# Antibody Fv design against a viral tail assembly chaperone

Target, a viral tail assembly chaperone: MSNTDSILDTTKKLLGFESDYTAFDLDIITHINTVFSTLQSLGVGPEQGFMITDKESVWDEFTGLDMMNSVKSYMFMRVRLMFDPPTTSFHLESLKKMAEEIEFRLSVQAEEVNNTWLTTMPEISSHIMGSKE

Starting Fv, with heavy (HC) and light (LC) chains each numbered sequentially: VH: QVQLQQSGPGLVKPSGTLSLTCAVSGASVSDDYLWSWVRQSPGRGLEWIGGIDSDGTTYYSPSLKSRVTMSVDQPKNQFSLHLTSVTAADTAVYYCARFEPLTGYWGQGTLVTVSS VL: DIQLTQSPSSLSVSVGDRVTITCRASQAIDLFLAWYQQKPGKAPKLLLYAVSFLQSGVPSRFSGSGSGTDFTLTISSLQPEDFATYYCQHLDKYFFFGGGTKVEIK

In silico complex, binder last:
Amino acid sequence: MSNTDSILDTTKKLLGFESDYTAFDLDIITHINTVFSTLQSLGVGPEQGFMITDKESVWDEFTGLDMMNSVKSYMFMRVRLMFDPPTTSFHLESLKKMAEEIEFRLSVQAEEVNNTWLTTMPEISSHIMGSKE
Amino acid sequence: QVQLQQSGPGLVKPSGTLSLTCAVSGASVSDDYLWSWVRQSPGRGLEWIGGIDSDGTTYYSPSLKSRVTMSVDQPKNQFSLHLTSVTAADTAVYYCARFEPLTGYWGQGTLVTVSS
Amino acid sequence: DIQLTQSPSSLSVSVGDRVTITCRASQAIDLFLAWYQQKPGKAPKLLLYAVSFLQSGVPSRFSGSGSGTDFTLTISSLQPEDFATYYCQHLDKYFFFGGGTKVEIK
């Protein structure tokens, strides 16, 4: 999967917007940047934070390949919840639960990457890192 | 632990009404899920019939909506399916299910035969 | 309303083969697409949700991808326990299933 896709356009496509329909771009960018702030607090992506201002920013600028699909899905779900939430109770709760599960998986994966010293420890350390699946 | 236990007759006469009940344990039918019915006839695969959410709103498959009714019995913690005017084409294994994207809980299945 | 078309309807394969199953939506859909595995006499079992996320306890040889109208389930190296029928499902206002793909021993 190409990581050279626009962050804004990817998110818009999943929300149901064509790239050339720009009426909500500033609102969507605001929500995207809120999610990047949350991702920063989880240890996902650049330590100093990340934001976009237009469609030119691409996914390769944010993070490495290992978490990319989870990040894209998380971005869509959180932006959908802020921008255009489902109107039915079960769909809204399902979206919230999926976003929470992916957020948890992202935080665990980010901790494993950031704590690489644990890979030089006995098998017990690797069980701690991997036992939560 | 969530469990869905189905009950209801396995034989229905043509033009009659198919009625099935799903008893829920380990969870409440008032929880914000879609409490659903799915059927599977030989050679046809899975067919979603409909569901009912926590506020009592029903969602029926367009192909069946004229014949289907669903309800919730909160005191008994159960939800039910009624399908009217049945024919041999309605012979299938019927499942109740609690749909959510992360976890699916399904009843054991009930074969309902429409004998002519 | 959205229709899901799976292909192939069946395939004969050997243990160790790479298997790819396709689900095509009649119009573009969002990320609420799931894959189920069903063995004879059993209720379906959820494998993947949101296109590509493995349900807890599902082996990593299963993977999902796709967007818009075209979605795939891939089994990288088929195991004996993977012979089953696979269904895609779109989770929206209606919870329609694809027609299924039966994976059989060659």

All structures and binding outcomes here were predicted computationally rather than measured.

## 1. HC D32E

The CDR-H1 substitution HC D32E ranked better than the starting design and became the current lead. Like the aspartate, the longer glutamate sat near the similarly charged target E93, so the local contacts did not explain the gain. Elsewhere, LC L91 began packing against target H91.

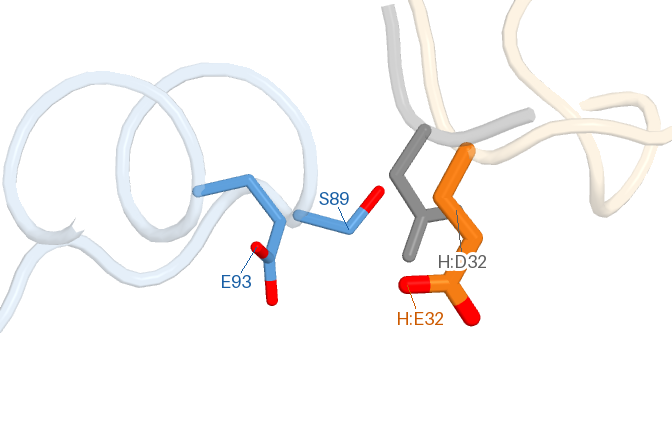
HC D32E with target S89 and E93, showing the old side chain in gray, the new one in orange and target residues in blue. Dashes in these pictures mark polar contacts in a single prediction; the description keeps to bonds found in a majority of the models.

## 2. HC E32Q, HC Y33D and LC F32M

Combining HC E32Q, HC Y33D and LC F32M sent computed binding down. In CDR-H1, glutamine removed the like-charge pairing with target E93, but aspartate lost the tyrosine's hydrogen bond to target K97. The CDR-L1 methionine kept target L95 and M98 while releasing H91 and S94, and LC L91 lost target F90 and H91. Reduced packing may have outweighed any charge relief.

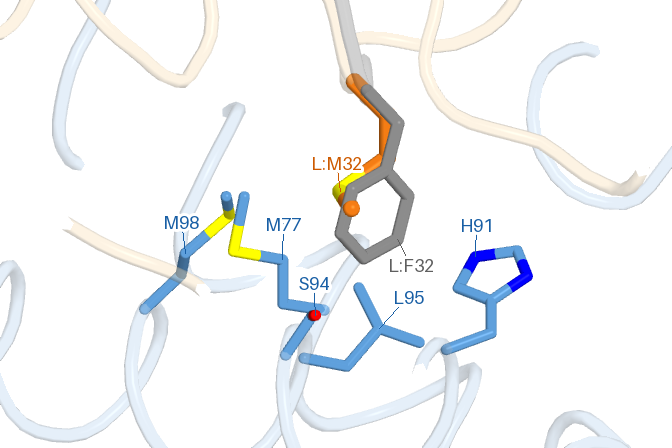
LC F32M with target M77, H91, S94, L95 and M98.

## 3. HC L34V, LC F53A and LC D92N

HC L34V, LC F53A and LC D92N together left the ranking about level, so the current lead stayed. HC V34 only grazed target F90, and alanine in CDR-L2 gave up the ring's packing on target S70, S73, I102 and R105. LC position 92 remained marginal. The pose shifted, bringing HC P101 against target E101 and HC L102 against target I102, which perhaps offset the losses.

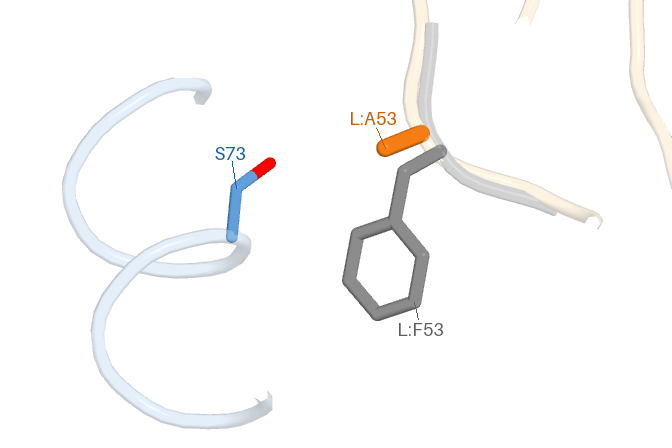
LC F53A with target S73, the old binder overlaid on the new pose.

## 4. LC L91V and LC F95Y

The CDR-L3 pair LC L91V and LC F95Y ranked far worse. Leucine had rested on target F90 and H91, whereas the shorter valine merely brushed H91. Tyrosine still met target F90 but added a polar hydroxyl near that hydrophobic ring. Either change could have been costly.

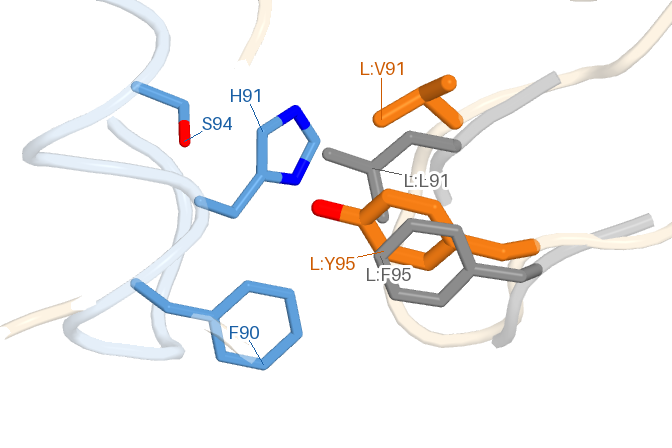
LC L91V and LC F95Y with target F90, H91 and S94.

## 5. HC Y33S and LC L31N

The predicted effect of HC Y33S with LC L31N was positive, and this design became the current lead. Serine dropped the hydrogen bond to target K97 and found no steady partner. In CDR-L1, leucine had packed against target L14, S73 and F76; asparagine kept F76 and hydrogen-bonded to S73. An amide plausibly suited that serine hydroxyl, although neither substitution was tested alone.

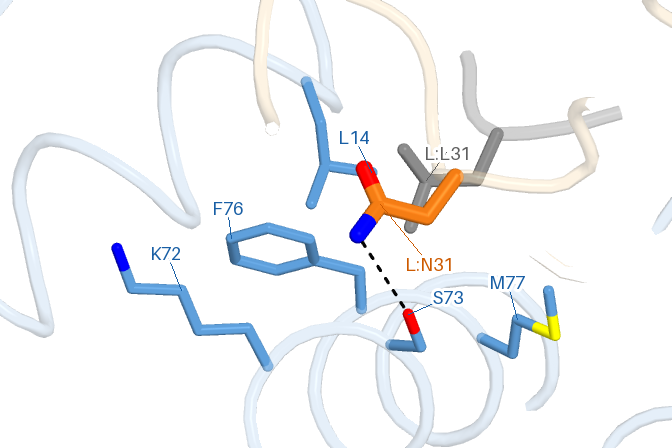
LC L31N with target L14, K72, S73, F76 and M77.

## 6. LC F53L

On its own, LC F53L ranked worse. Phenylalanine had spanned target S70, I102 and R105, while leucine reached only I102. In this setting, the smaller side chain apparently covered too little of the helical surface.

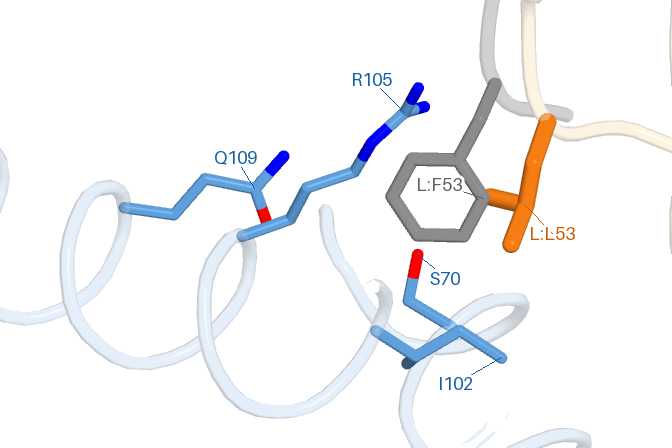
LC F53L with target S70, I102, R105 and Q109.

## 7. LC L33F

Computed binding went down with LC L33F. Neither residue at this CDR-L1 position made steady contact with the target, so the effect was probably indirect, with the bulkier ring nudging its neighbors. LC D30 gained a hydrogen bond to target H91 and LC F32 reached target F90, but LC Y49 came off target M98.

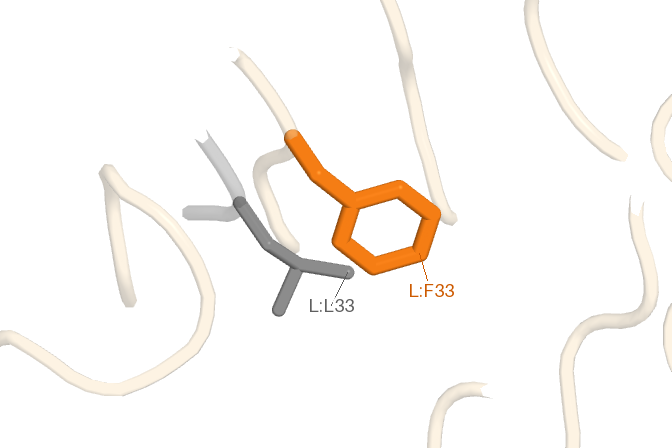
LC L33F, with no target residue near enough to draw.

## 8. HC L34Y, HC L102K and LC L91V

HC L34Y, HC L102K and LC L91V had a strongly negative predicted effect. Tyrosine kept the contact with target F90, and the CDR-H3 lysine traded packing on target M98 and E101 for a salt bridge to E101. HC D53 also engaged target T88 and S89.

The light chain lost ground, however. LC V91 held target F90 but not H91, LC N31 left target F76, LC F53 left target S70, and LC Y49 lost its hydrogen bond to target R105. These losses may have outweighed the heavy-chain gains.

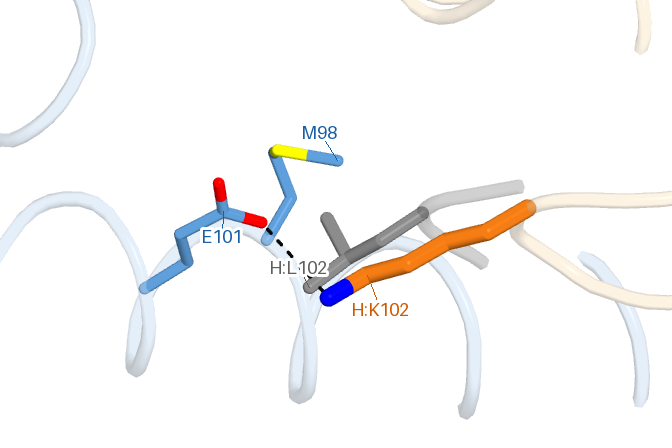
HC L102K with target M98 and E101.

## 9. HC L102S and LC Y49R

With HC L102S and LC Y49R, computed binding fell sharply. Serine gave up the leucine's packing on target M98 and E101. The framework arginine kept target M98 and exchanged a hydrogen bond to target R105 for a salt bridge to E101. The pose moved, and LC N31 lost its hydrogen bond to target S73. The new charge pair seemingly could not make up for these losses.

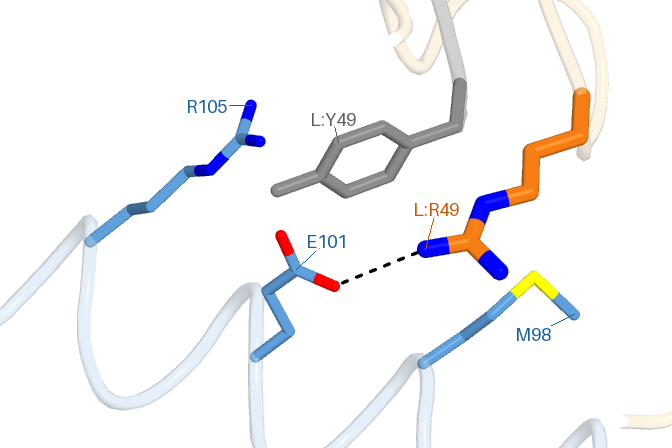
LC Y49R with target M98, E101 and R105.

## 10. LC V51Y and LC D92M

LC V51Y plus LC D92M ranked far below the current lead. The CDR-L2 tyrosine added bulk where valine had no steady contact, yet only skimmed target S73. Methionine packed against target H91 in place of a backbone hydrogen bond to it. LC contacts with target F76, F90 and R105 also disappeared, suggesting that the larger side chains disturbed the fit.

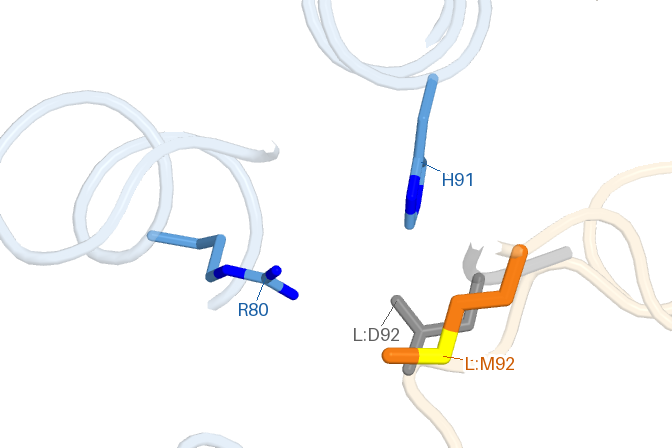
LC D92M with target R80 and H91.

## 11. LC F32V, LC F53L and LC L91V

LC F32V, LC F53L and LC L91V together ranked better, giving a new current lead. LC V32 released target S94 but kept the hydrophobic L95 and M98, and LC V91 retained target F90. LC L53 lay against target E101, I102 and R105. The side chains of LC D30 and D92 formed hydrogen bonds to target H91, the latter replacing a backbone bond.

LC F53L and LC L91V had both appeared in lower-ranked designs, so context mattered. Shrinking LC position 32 may have let the loops settle differently around target H91.

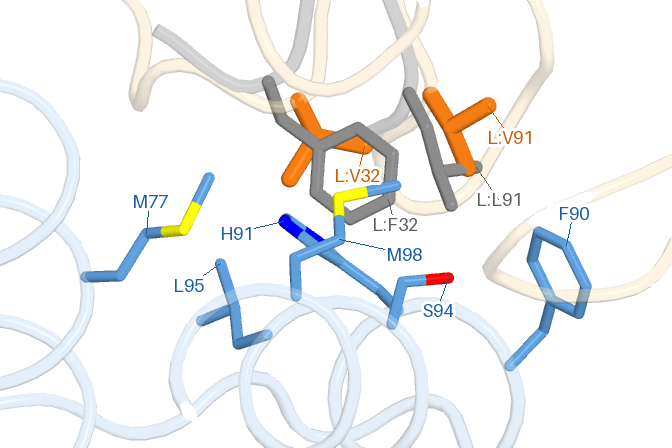
LC F32V and LC L91V with target M77, F90, H91, S94, L95 and M98.

## 12. HC P101L and LC D92S

The predicted effect of HC P101L with LC D92S was strongly negative. Leucine kept target S94 and K97 but lost E93, and serine touched target H91 without the aspartate's hydrogen bond. HC L102 also left target K97, and LC Y49 left target M98. Removing the rigid proline may have loosened CDR-H3, though the lost hydrogen bond could equally have mattered.

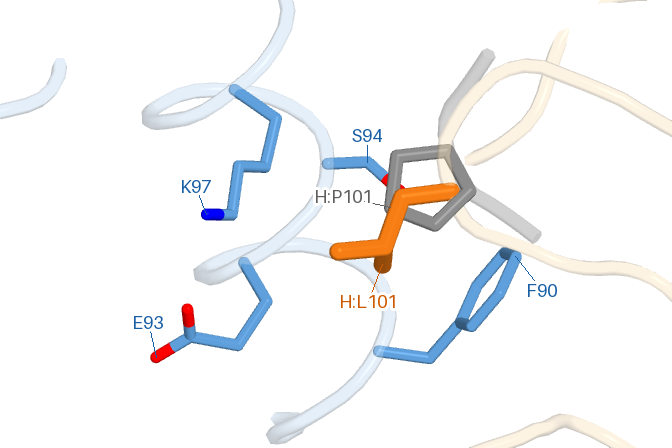
HC P101L with target F90, E93, S94 and K97.

## 13. LC N31S and LC A50F

Introducing LC N31S and LC A50F drove computed binding far down. Serine lost the hydrogen bond to target S73, instead touching target F76 and bonding backbone to backbone with target L14. Where alanine had met only target M98, phenylalanine also reached F76, M77 and L95. However, the pose shifted and HC L102 came off target K97 and M98, so the ring may have acted as a wedge.

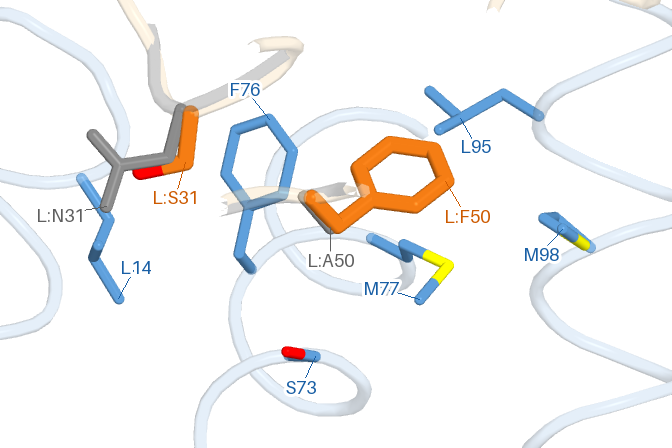
LC A50F and LC N31S with target L14, S73, F76, M77, L95 and M98, the old binder overlaid on the new pose.

## 14. HC P101D, HC L102Q and LC L53D

HC P101D, HC L102Q and LC L53D ranked far worse, and the complex could not be placed reliably. The original nonpolar residues had covered target E93, S94, K97, M98, E101, I102 and R105. Removing that packing while adding acids near target E93 and E101 was a plausible cause, but the new contacts were unknown.

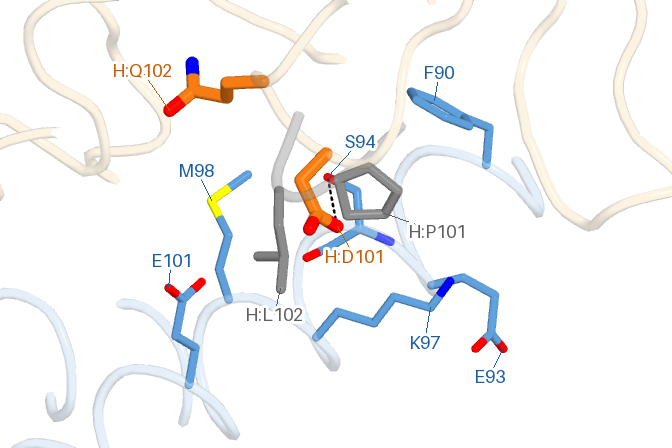
HC P101D and HC L102Q with target F90, E93, S94, K97, M98 and E101.

## 15. LC N31F

The single substitution LC N31F had a negative predicted effect. The ring packed against target L14, K72, S73 and F76 but could not replace the hydrogen bond to S73, and LC A28 lost target K13. Together with round 5, this suggested that a well-placed polar group served better here than broad hydrophobic contact.

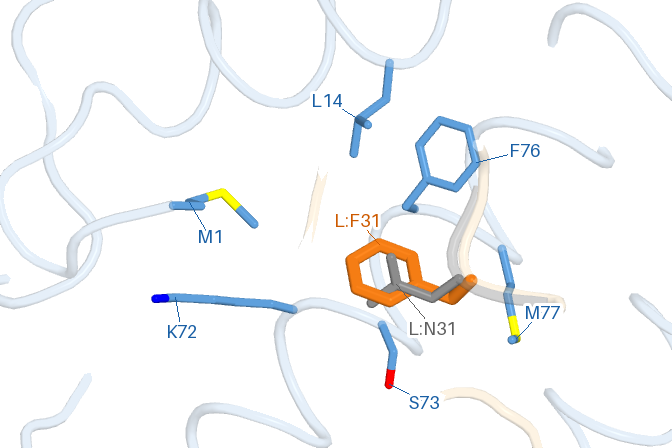
LC N31F with target M1, L14, K72, S73, F76 and M77.

## 16. HC F99L, LC A28T and LC L53N

Computed binding dropped steeply with HC F99L, LC A28T and LC L53N. The CDR-H3 leucine lost the phenylalanine's contact with target F90, while threonine touched target K13 as alanine had. LC N53 hydrogen-bonded to target S70 and S73 and kept I102, but left E101 and R105. LC N31 switched to the backbone of target S73. The new polar bonds apparently did not repay the lost packing.

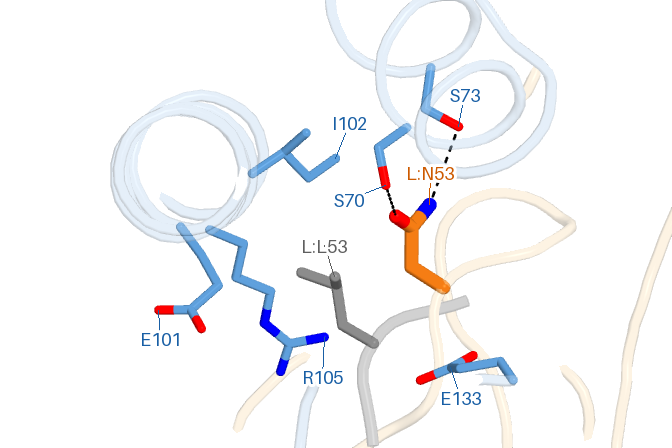
LC L53N with target S70, S73, E101, I102, R105 and E133.

## 17. HC L34Y, HC L102K and LC S52N

HC L34Y, HC L102K and LC S52N ranked better and became the current lead. Tyrosine stayed on target F90. Lysine gave up target M98 but lay along K97 and formed a salt bridge with E101. In CDR-L2, asparagine hydrogen-bonded to target S70, which serine had scarcely reached. HC D53 bonded to the backbone of target S89 and F90, while LC Y49 lost its bond to target R105 and LC L53 left target I102.

The same HC pair had ranked far worse alongside LC L91V in round 8, so its value probably depended on the surrounding light-chain residues.

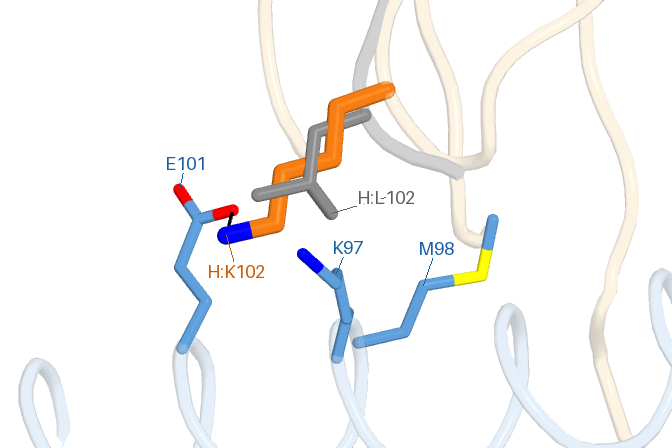
HC L102K with target K97, M98 and E101.

## The final design and what the target favors

The round 17 design was the best overall, ranking far better than the start with a confidently predicted interface. It carried HC D32E, Y33S, L34Y and L102K, and LC L31N, F32V, S52N, F53L and L91V.

Final sequence: VH: QVQLQQSGPGLVKPSGTLSLTCAVSGASVSDESYWSWVRQSPGRGLEWIGGIDSDGTTYYSPSLKSRVTMSVDQPKNQFSLHLTSVTAADTAVYYCARFEPKTGYWGQGTLVTVSS VL: DIQLTQSPSSLSVSVGDRVTITCRASQAIDNVLAWYQQKPGKAPKLLLYAVNLLQSGVPSRFSGSGSGTDFTLTISSLQPEDFATYYCQHVDKYFFFGGGTKVEIK

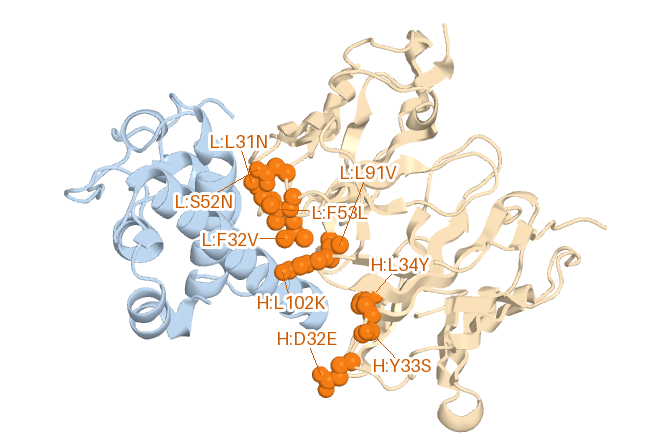
The final complex, with the target in pale blue, the binder in pale orange and side chains that differ from the start as orange spheres.

The predictions favored aromatic and nonpolar cover for target F90, supplied by HC Y34, HC F99, LC V91 and LC F95. Compact side chains at LC V32 and A50 suited the patch around target L95 and M98. HC P101 fitted along target E93, S94 and K97, and a hydrophobic residue at LC position 53 lay against target R105.

Around this packing, the predictions favored matched polar partners: LC N31 for target S73, LC N52 for target S70, LC D30 and D92 for target R80 and H91, and HC D53 for the target S89–F90 backbone. With a compatible light chain, HC K102 paired with target E101.

Designs ranked lower when they added bulk at LC positions 31, 33, 50 or 51, replaced HC P101 or F99, or put serine or glutamine at HC 102 or a polar residue at LC 53. Most of these changes came in combinations, so individual blame remained uncertain. Extra contacts at one site often came with losses at another, and the predictions favored combinations that kept both chains seated.